Q: The target is a nuclear transport factor 2 family protein from Ohtaekwangia sp.

Target sequence: MKQLLVFCILLLCCCAQKPETKQDQLTQQEVESIVDRYDQAWNNKDTLQVNELLGPDYIYFNSEGGLSTRMESLQFLGDTSFVILNARRSEVETKISGNVAVVSSHWKGELVWKGDSIHDNQRCGQVYMKRDGKIQLISEHCIAIKELKR

Starting binder: QDERERKKEILRLKLESNEEFYEDDLEDYKEAAKEGDSEETQKKMARYRDSMEEDMEEIEQIQKELEALQ

Predicted complex (target, then binder):
Amino acid sequence: MKQLLVFCILLLCCCAQKPETKQDQLTQQEVESIVDRYDQAWNNKDTLQVNELLGPDYIYFNSEGGLSTRMESLQFLGDTSFVILNARRSEVETKISGNVAVVSSHWKGELVWKGDSIHDNQRCGQVYMKRDGKIQLISEHCIAIKELKR
Amino acid sequence: QDERERKKEILRLKLESNEEFYEDDLEDYKEAAKEGDSEETQKKMARYRDSMEEDMEEIEQIQKELEALQ
């Protein structure tokens, strides 16, 4: 004779997914504003303001497949061998999902690095995140455009 | 004196770069105009026109800065 032990364990697992608060939701206007603020800070080599706008774990993916950390990006921007002659972000498209925005754009840059001219023509993606009411750039990648639209 | 001349040289390079951006934007505007009259094409042309206006404003600002250093 087999004894069947039936244990009905009623586990009310309230998997409380932490709801996104209204304060952490992004709007289109907020994203447009932060993109402009970031570009003004970067193009003016304002390392203090860029430092405030970069998230603590910020990573940049360059066109050659390399990585730059937050600190490396700030050191590069502050290097006197780096000169920004002109720069433009255009074709800005934003996709918002709660507290995260993915921004695609076209970036043109005329730069000098250690005396060498650099002509950047890139498709860039930026990820912005709002946390505790603060919006920061948490990653960016730029891909060189192989064929110029001209 | 050396700093003044260095600043003027950087400003001349910036001026040349903005003039190139203007020429690129004008070319892009002309190419878009050949694509037809769609809403998408009109948006492109408006973007390039706005970009040309930005280029001209920056050129004018750089010229004022150069004049102030004469």
């Amino acid at each position: 004779m087999k004894q069947l032990l039936v244990f009905c364990i009623l586990l009310l697992c309230c998997c409380a997914q932490k709801p996104e608060t209204k304060q952490d939701q992004l709007t289109q206007q907020e994203v447009e504003s932060i993109v402009d603020r970031y570009d003004q800070a970067w193009n003016n080599k304002d390392t203090l303001q860029v430092n405030e706008l970069l998230g603590p774990d910020y990573i940049y993916f360059n066109s050659e497949g390399g990585l730059s950390t937050r600190m490396e990006s700030l050191q590069f921007l502050g290097d006197t061998s780096f000169v920004i002659l002109n720069a433009r972000r255009s074709e800005v498209e934003t996709k918002i999902s709660g507290n995260v925005a993915v921004v695609s754009s076209h970036w043109k840059g005329e730069l000098v690095w250690k005396g060498d001219s650099i002509h950047d023509n890139q498709r860039c993606g930026q990820v912005y995140m709002k946390r505790d009411g603060k919006i920061q750039l948490i990653s960016e990648h730029c891909i060189a455009i192989k064929e110029l639209k001209r | 004196q050396d700093e003044r001349e260095r600043k003027k040289e950087i400003l001349r390079l910036k001026l040349e770069s903005n003039e190139e951006f203007y020429e690129d934007d004008l070319e892009d505007y002309k190419e878009a105009a050949k694509e037809g009259d769609s809403e998408e094409t009109q948006k492109k042309m408006a973007r390039y026109r706005d970009s040309m206006e930005e280029d001209m404003e920056e050129i004018e600002q750089i010229q004022k800065e150069l004049e102030a250093l004469q």

All structures and outcomes here are computed, with each change judged from a predicted interface rather than measured.

What does D25F+D55S do in the first round?

A: Both binder aspartates form salt bridges with the target's Arg88. Replacing them is predicted to be damaging, and the starting design stays. The variant has no reliable placement on the target, probably because neither phenylalanine nor serine can balance the arginine's charge.

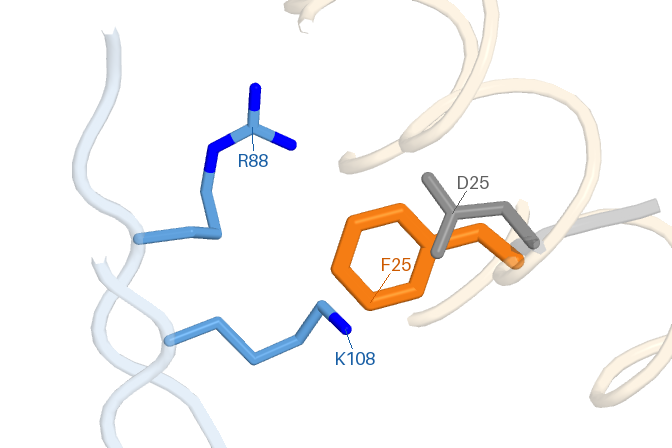
D25F near target Arg88 and Lys108, with the old side chain gray, the new one orange and target residues blue. Here and below, any dashes link polar atoms that lie close in one sampled model; a bond that most other predictions lack is treated as absent in the text.

Q: What about E20R+S51E?

A: The binder's Glu20 sits near a like charge, target Glu110, while Ser51 grazes target Arg88. The variant is predicted to bind better and becomes the working design. Arg20 forms a salt bridge with Glu110, and Glu51 rests against Arg88. Turning repulsion into attraction plausibly helps, though either replacement could contribute.

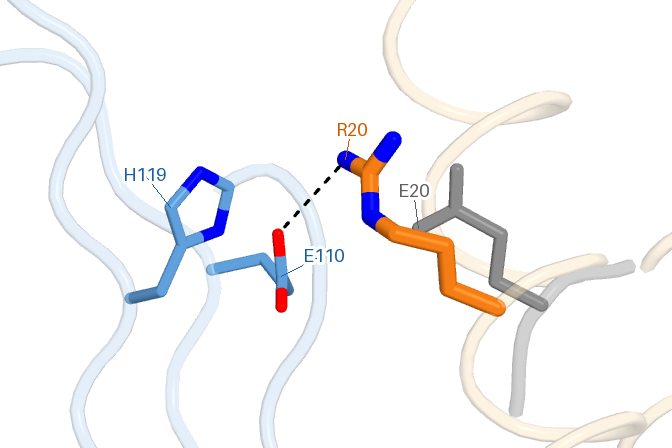
E20R with target Glu110 and His119.

Q: And R47W+D50P+E58N, all in the binder's second helix?

A: Arg47 brushes target Glu91, and the other two have no lasting target contact. The set is predicted to be tolerated, with no real gain, so it is not kept. Trp47 lies against target Ser90, Glu91 and Val92, and binder Tyr48 gains contacts with Ser90 and Glu91. Binder Glu54 loses its salt bridge to target Arg88, however, which may offset those additions.

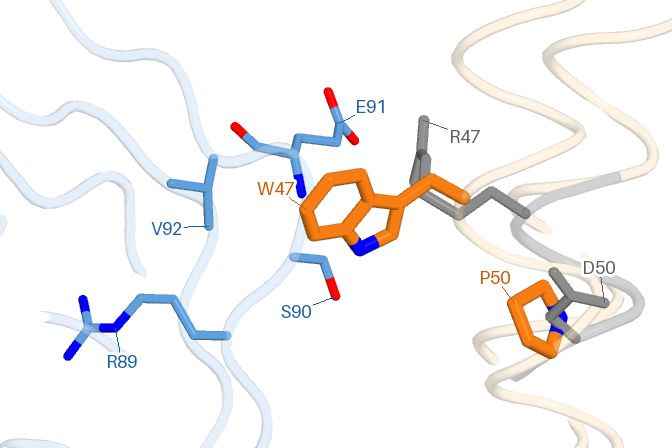
R47W and D50P, with target Arg89, Ser90, Glu91 and Val92.

Q: How does S17K+R20M fare?

A: Both binder residues meet target Glu110, Ser17 by packing and Arg20 through its salt bridge. This variant is predicted to bind far more weakly and is dropped. No dependable pose emerges. Methionine cannot keep the charge pair, and lysine may be too long for the space serine occupies.

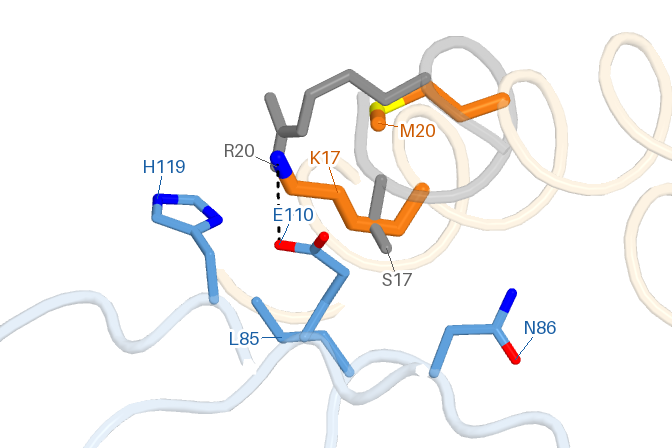
S17K and R20M, with target Leu85, Asn86, Glu110 and His119.

Q: What happens with S17D+N18S?

A: Binder Ser17 rests on target Glu110, and Asn18 hydrogen-bonds to target Asn86. The pair is far inferior by the score and is discarded. Its placement is uncertain, but aspartate would put a negative charge beside Glu110, and the shorter serine may not reach Asn86.

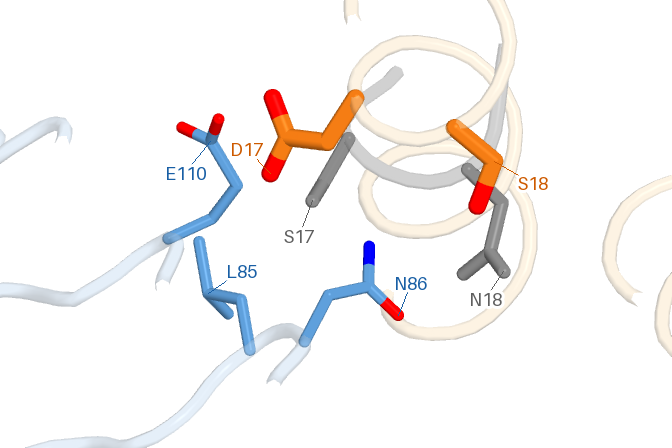
S17D and N18S, with target Leu85, Asn86 and Glu110.

Q: What does K30E+R47W give?

A: Binder Lys30 has no persistent target partner, and Arg47 only skims target Glu91. The variant underperforms in silico, leaving the working design unchanged. Trp47 packs only against target Ser90 here, and binder Glu54 again loses its bridge to target Arg88. That may be a poor exchange, although an indirect effect of Glu30, which makes no steady contact, is also possible.

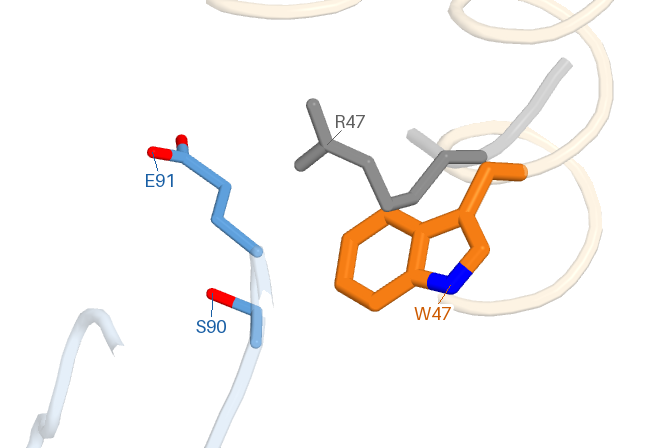
R47W with target Ser90 and Glu91.

Q: What about N18L+D24W?

A: Binder Asn18 hydrogen-bonds to target Asn86. Asp24 forms salt bridges with target Lys108 and Arg150, and also meets Arg150 through packing and a backbone hydrogen bond. The replacements are predicted to be highly damaging and are not kept. The binder finds no trustworthy position, perhaps because a bulky, neutral tryptophan suits those positive side chains poorly. Leucine also gives up a hydrogen bond.

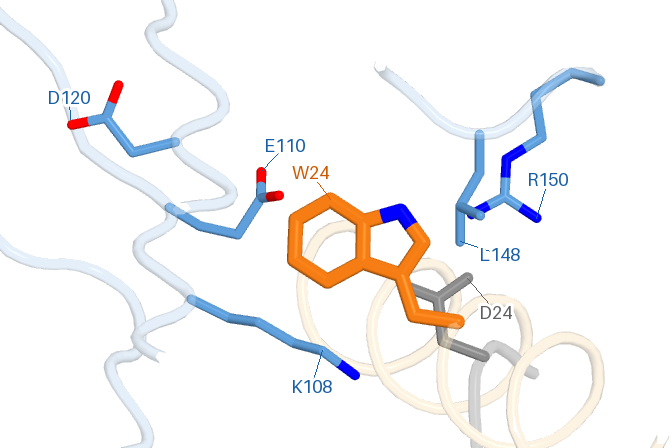
D24W with target Lys108, Glu110, Asp120, Leu148 and Arg150.

Q: And K14I+D28T?

A: Binder Lys14 lies against target Leu85, and Asp28 pairs with target Arg150. Binding is predicted to be much worse, so the working design stands. With no reliable pose, the cause is open: threonine removes a negative charge, and branched isoleucine may fit Leu85 less well than lysine's flexible chain.

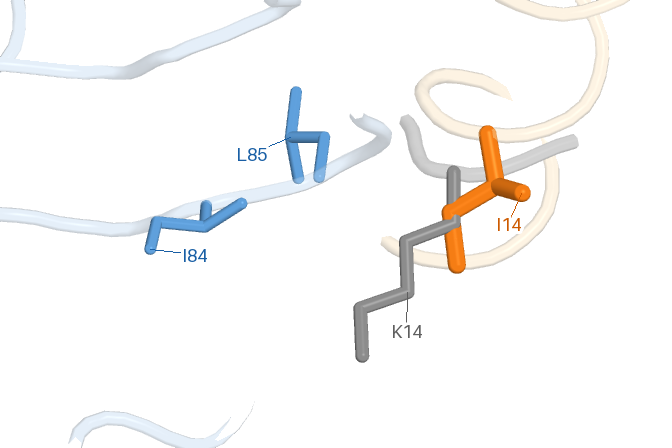
K14I with target Ile84 and Leu85.

Q: Where does R20Q+F21Q+R47K lead?

A: Binder Arg20 bridges to target Glu110, and Arg47 grazes target Glu91. Phe21 spreads across target Asn86, Arg88, Lys108 and Glu110. The variant underperforms badly in silico and is set aside. It has no convincing placement. Losing both a broad aromatic contact and a salt bridge seems a likelier cause than the mild change to lysine.

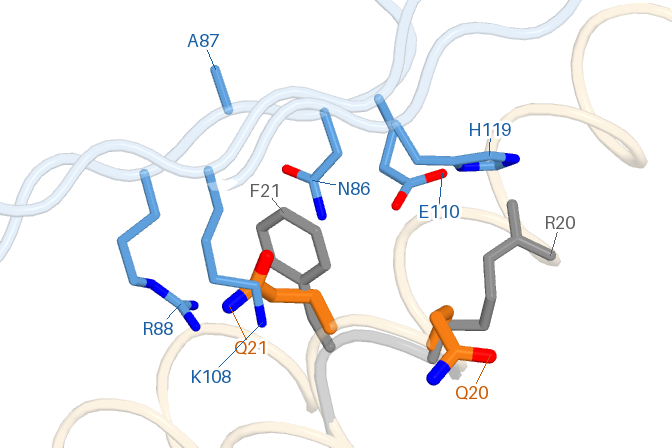
F21Q and R20Q, laid onto the earlier design's pose, with target Asn86, Ala87, Arg88, Lys108, Glu110 and His119.

Q: How about E16G+M45K+R47W?

A: Of these binder residues, only Arg47 touches the target, lightly, at Glu91. The combination is inferior by the score and is not adopted. Trp47 covers target Ser90 to Val92, while binder Ser17, Asp25 and Tyr48 gain contacts with target Asn86, Lys108 and Ser90, respectively. These additions do not explain the decline. Gly16 and Lys45 stay off the interface, but glycine may loosen the first helix.

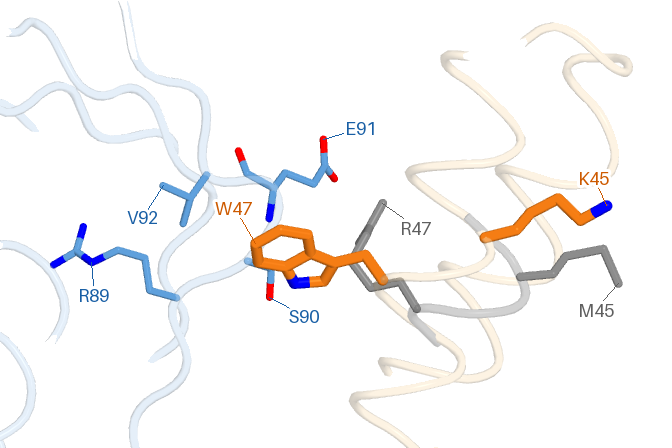
R47W and M45K, with target Arg89, Ser90, Glu91 and Val92.

Q: What comes of F21Y+E51D?

A: Binder Phe21 covers target Asn86, Arg88, Lys108 and Glu110, and Glu51 leans on Arg88. The variant is predicted to bind more weakly and is passed over. Tyr21 keeps the packing and adds a hydrogen bond to the backbone of Lys108, while Asp51 still meets Arg88. The contacts offer no clear reason, though burying a hydroxyl can cost more than its hydrogen bond returns.

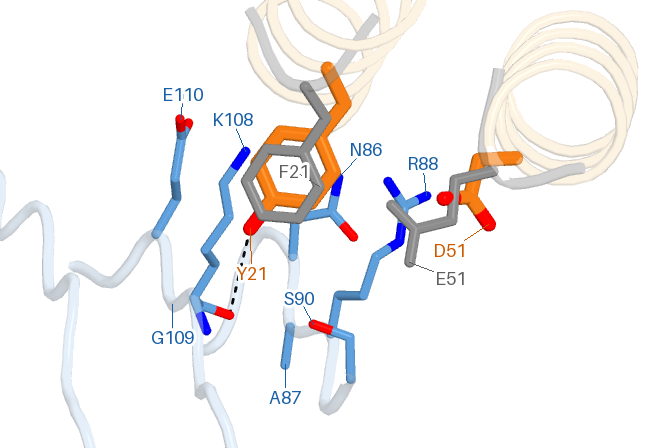
F21Y and E51D, with target Asn86, Ala87, Arg88, Ser90 and Lys108 to Glu110.

Q: What about I10V+D28E+E54F?

A: Binder Ile10 brushes target Leu85, while Asp28 and Glu54 form salt bridges with target Arg150 and Arg88, respectively. These replacements are predicted to be damaging, and none is kept. The pose becomes uncertain. Removing an acid beside Arg88 is the most drastic change and a plausible cause, but it is not isolated.

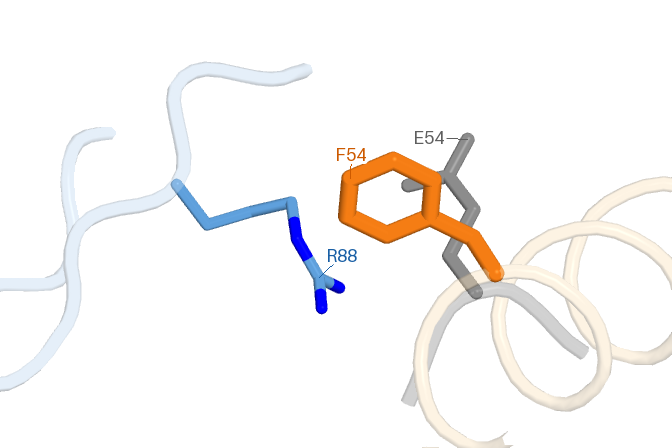
E54F with target Arg88.

Q: And R20Y+D28Y+E51D?

A: Binder Arg20 pairs with target Glu110, Asp28 pairs with target Arg150, and Glu51 packs against target Arg88. The variant is predicted to bind worse, so the working design holds. Tyr20 rests on Glu110 and Arg150, Tyr28 skims target His106 and Asn121, and Asp51 stays against Arg88. The rings apparently fail to make up for the lost charge pairs, though Asp51, shared with F21Y+E51D, could also matter.

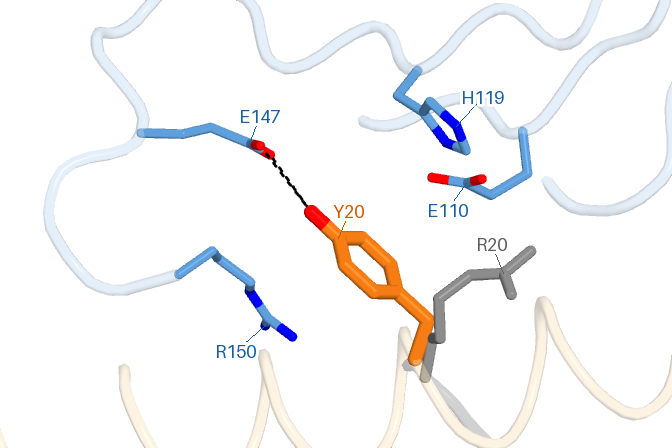
R20Y with target Glu110, His119, Glu147 and Arg150.

Q: What does D37N+R47W+E51G do?

A: Binder Asp37 sits in a loop with no steady target contact, Arg47 grazes target Glu91, and Glu51 rests on target Arg88. The variant outperforms the working design in silico and takes its place. Trp47 covers target Ser90 to Val92, Gly51 only brushes Arg88, and Asn37 remains off the interface.

Binder Lys44 now packs against Glu91, and Asp25 gains a salt bridge to target Lys108 as Asp24 trades its own for packing. Earlier Trp47 variants bring no gain, so the combination seems to matter. Glycine, one helical turn away, may give the ring room.

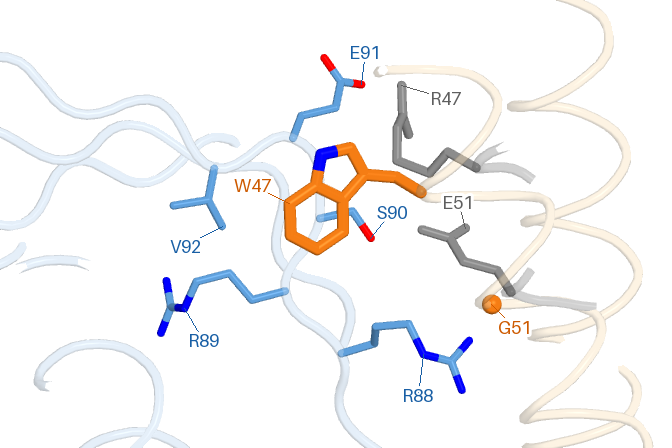
R47W and E51G, with target Arg88 to Val92.

Q: How does I10L+E19K turn out?

A: Neither binder residue holds a steady target contact in the current working design. The pair is predicted to be advantageous and is carried forward. Leu10 lightly touches target Val83 and Leu85, while Lys19 has no lasting partner. Leucine suits that nonpolar patch and favors helices, but such faint contacts explain little, and the charge reversal may contribute.

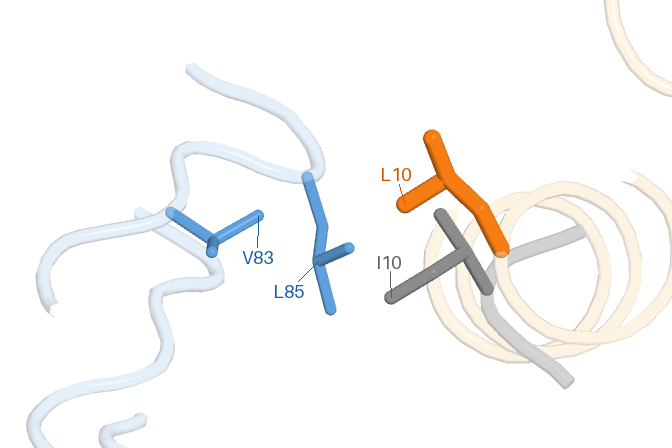
I10L with target Val83 and Leu85.

Q: What about N18F+K44R?

A: Binder Asn18 hydrogen-bonds to target Asn86, and Lys44 packs against target Glu91. The variant is about level by the score and is not adopted. Phe18 packs on Asn86, Arg44 adds a salt bridge to Glu91, and binder Arg20 gains packing against target Glu110. The hydrogen bond thus seems dispensable here, perhaps because the new contacts compensate.

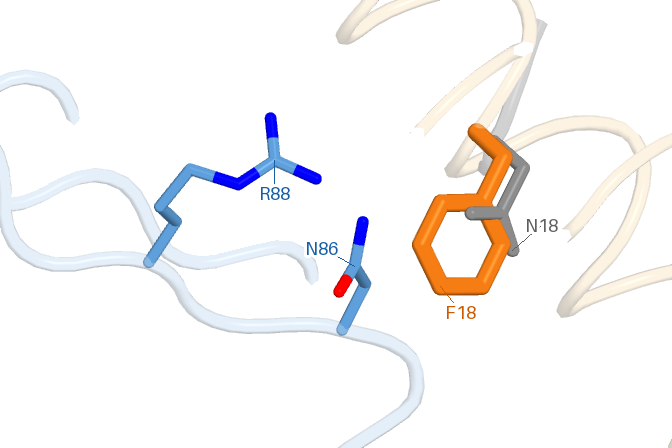
N18F with target Asn86 and Arg88.

Q: And D25Y+M45K+D50P?

A: Binder Asp25 forms salt bridges with target Arg88 and Lys108, while Met45 and Asp50 have no steady target contact. The set is predicted to be severely damaging and is dropped. Tyr25 merely packs against Arg88, and Lys45 and Pro50 stay off the interface.

Binder Asp24 regains its bridge to Lys108 and escapes its like-charge contact with target Glu110, but Asp28 loses its own bridge to Lys108 and Lys44 leaves target Glu91. Losing the acid between two positive residues is the likely cause. Proline may also strain the helix, although an earlier variant tolerates it.

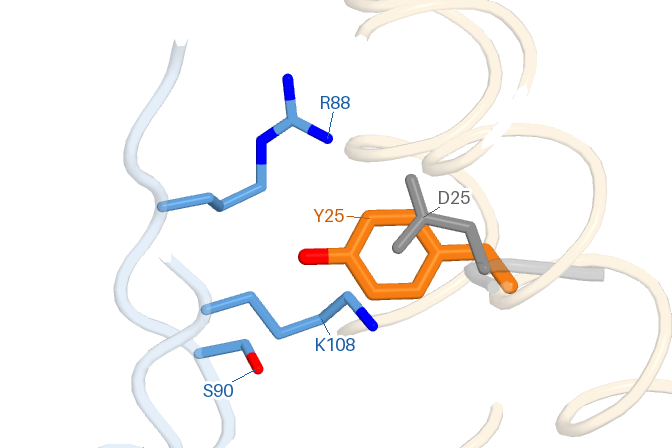
D25Y with target Arg88, Ser90 and Lys108.

Q: Which design is best overall?

A: The working design from round fifteen, which differs from the start by I10L+E19K+E20R+D37N+R47W+S51G. It is predicted to bind far better than the starting binder, with a confidently modelled interface.

Final binder: QDERERKKELLRLKLESNKRFYEDDLEDYKEAAKEGNSEETQKKMAWYRDGMEEDMEEIEQIQKELEALQ

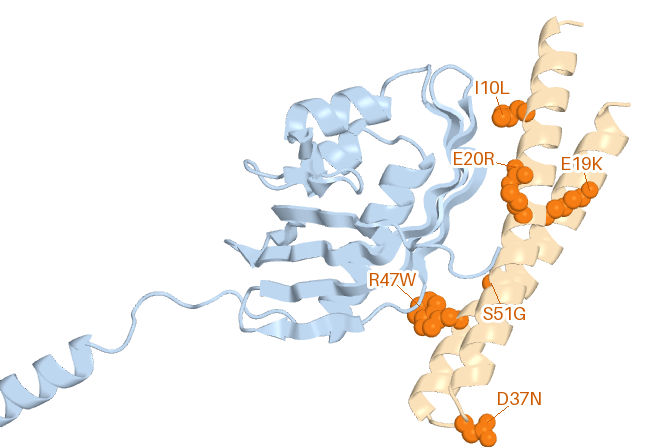
The final complex, with the target pale blue, the binder pale orange and side chains that differ from the start as orange spheres.

Q: What does this target want from a binder?

A: The predictions favor acids facing the target's Arg88 and Lys108. Binder Asp25 reaches both, Glu54 and Asp55 pair with Arg88, and Asp24 and Asp28 attend Lys108. Beside them, they favor binder Phe21 lying across the target's strands, with small Ser17 and positive Arg20 at target Glu110.

At one edge, binder Leu13 and Lys14 pack against target Leu85, with Leu10 nearby. Binder position 18 meets target Asn86 with asparagine, or with phenylalanine when Arg44 is also present. At the other edge, the predictions favor Trp47 over target Ser90 to Val92, in the company of Gly51 and Asn37. Binder Tyr48 hydrogen-bonds to target Glu91 and His106, and Lys43 pairs with target Glu93.

They disfavor variants that replace the acids at 24, 25, 28, 54 or 55 with neutral residues, put a charge at 17, remove the positive charge at 20 or make 21 more polar. Every round combines replacements, so these preferences are inferences, and extra contacts alone do not ensure tighter predicted binding.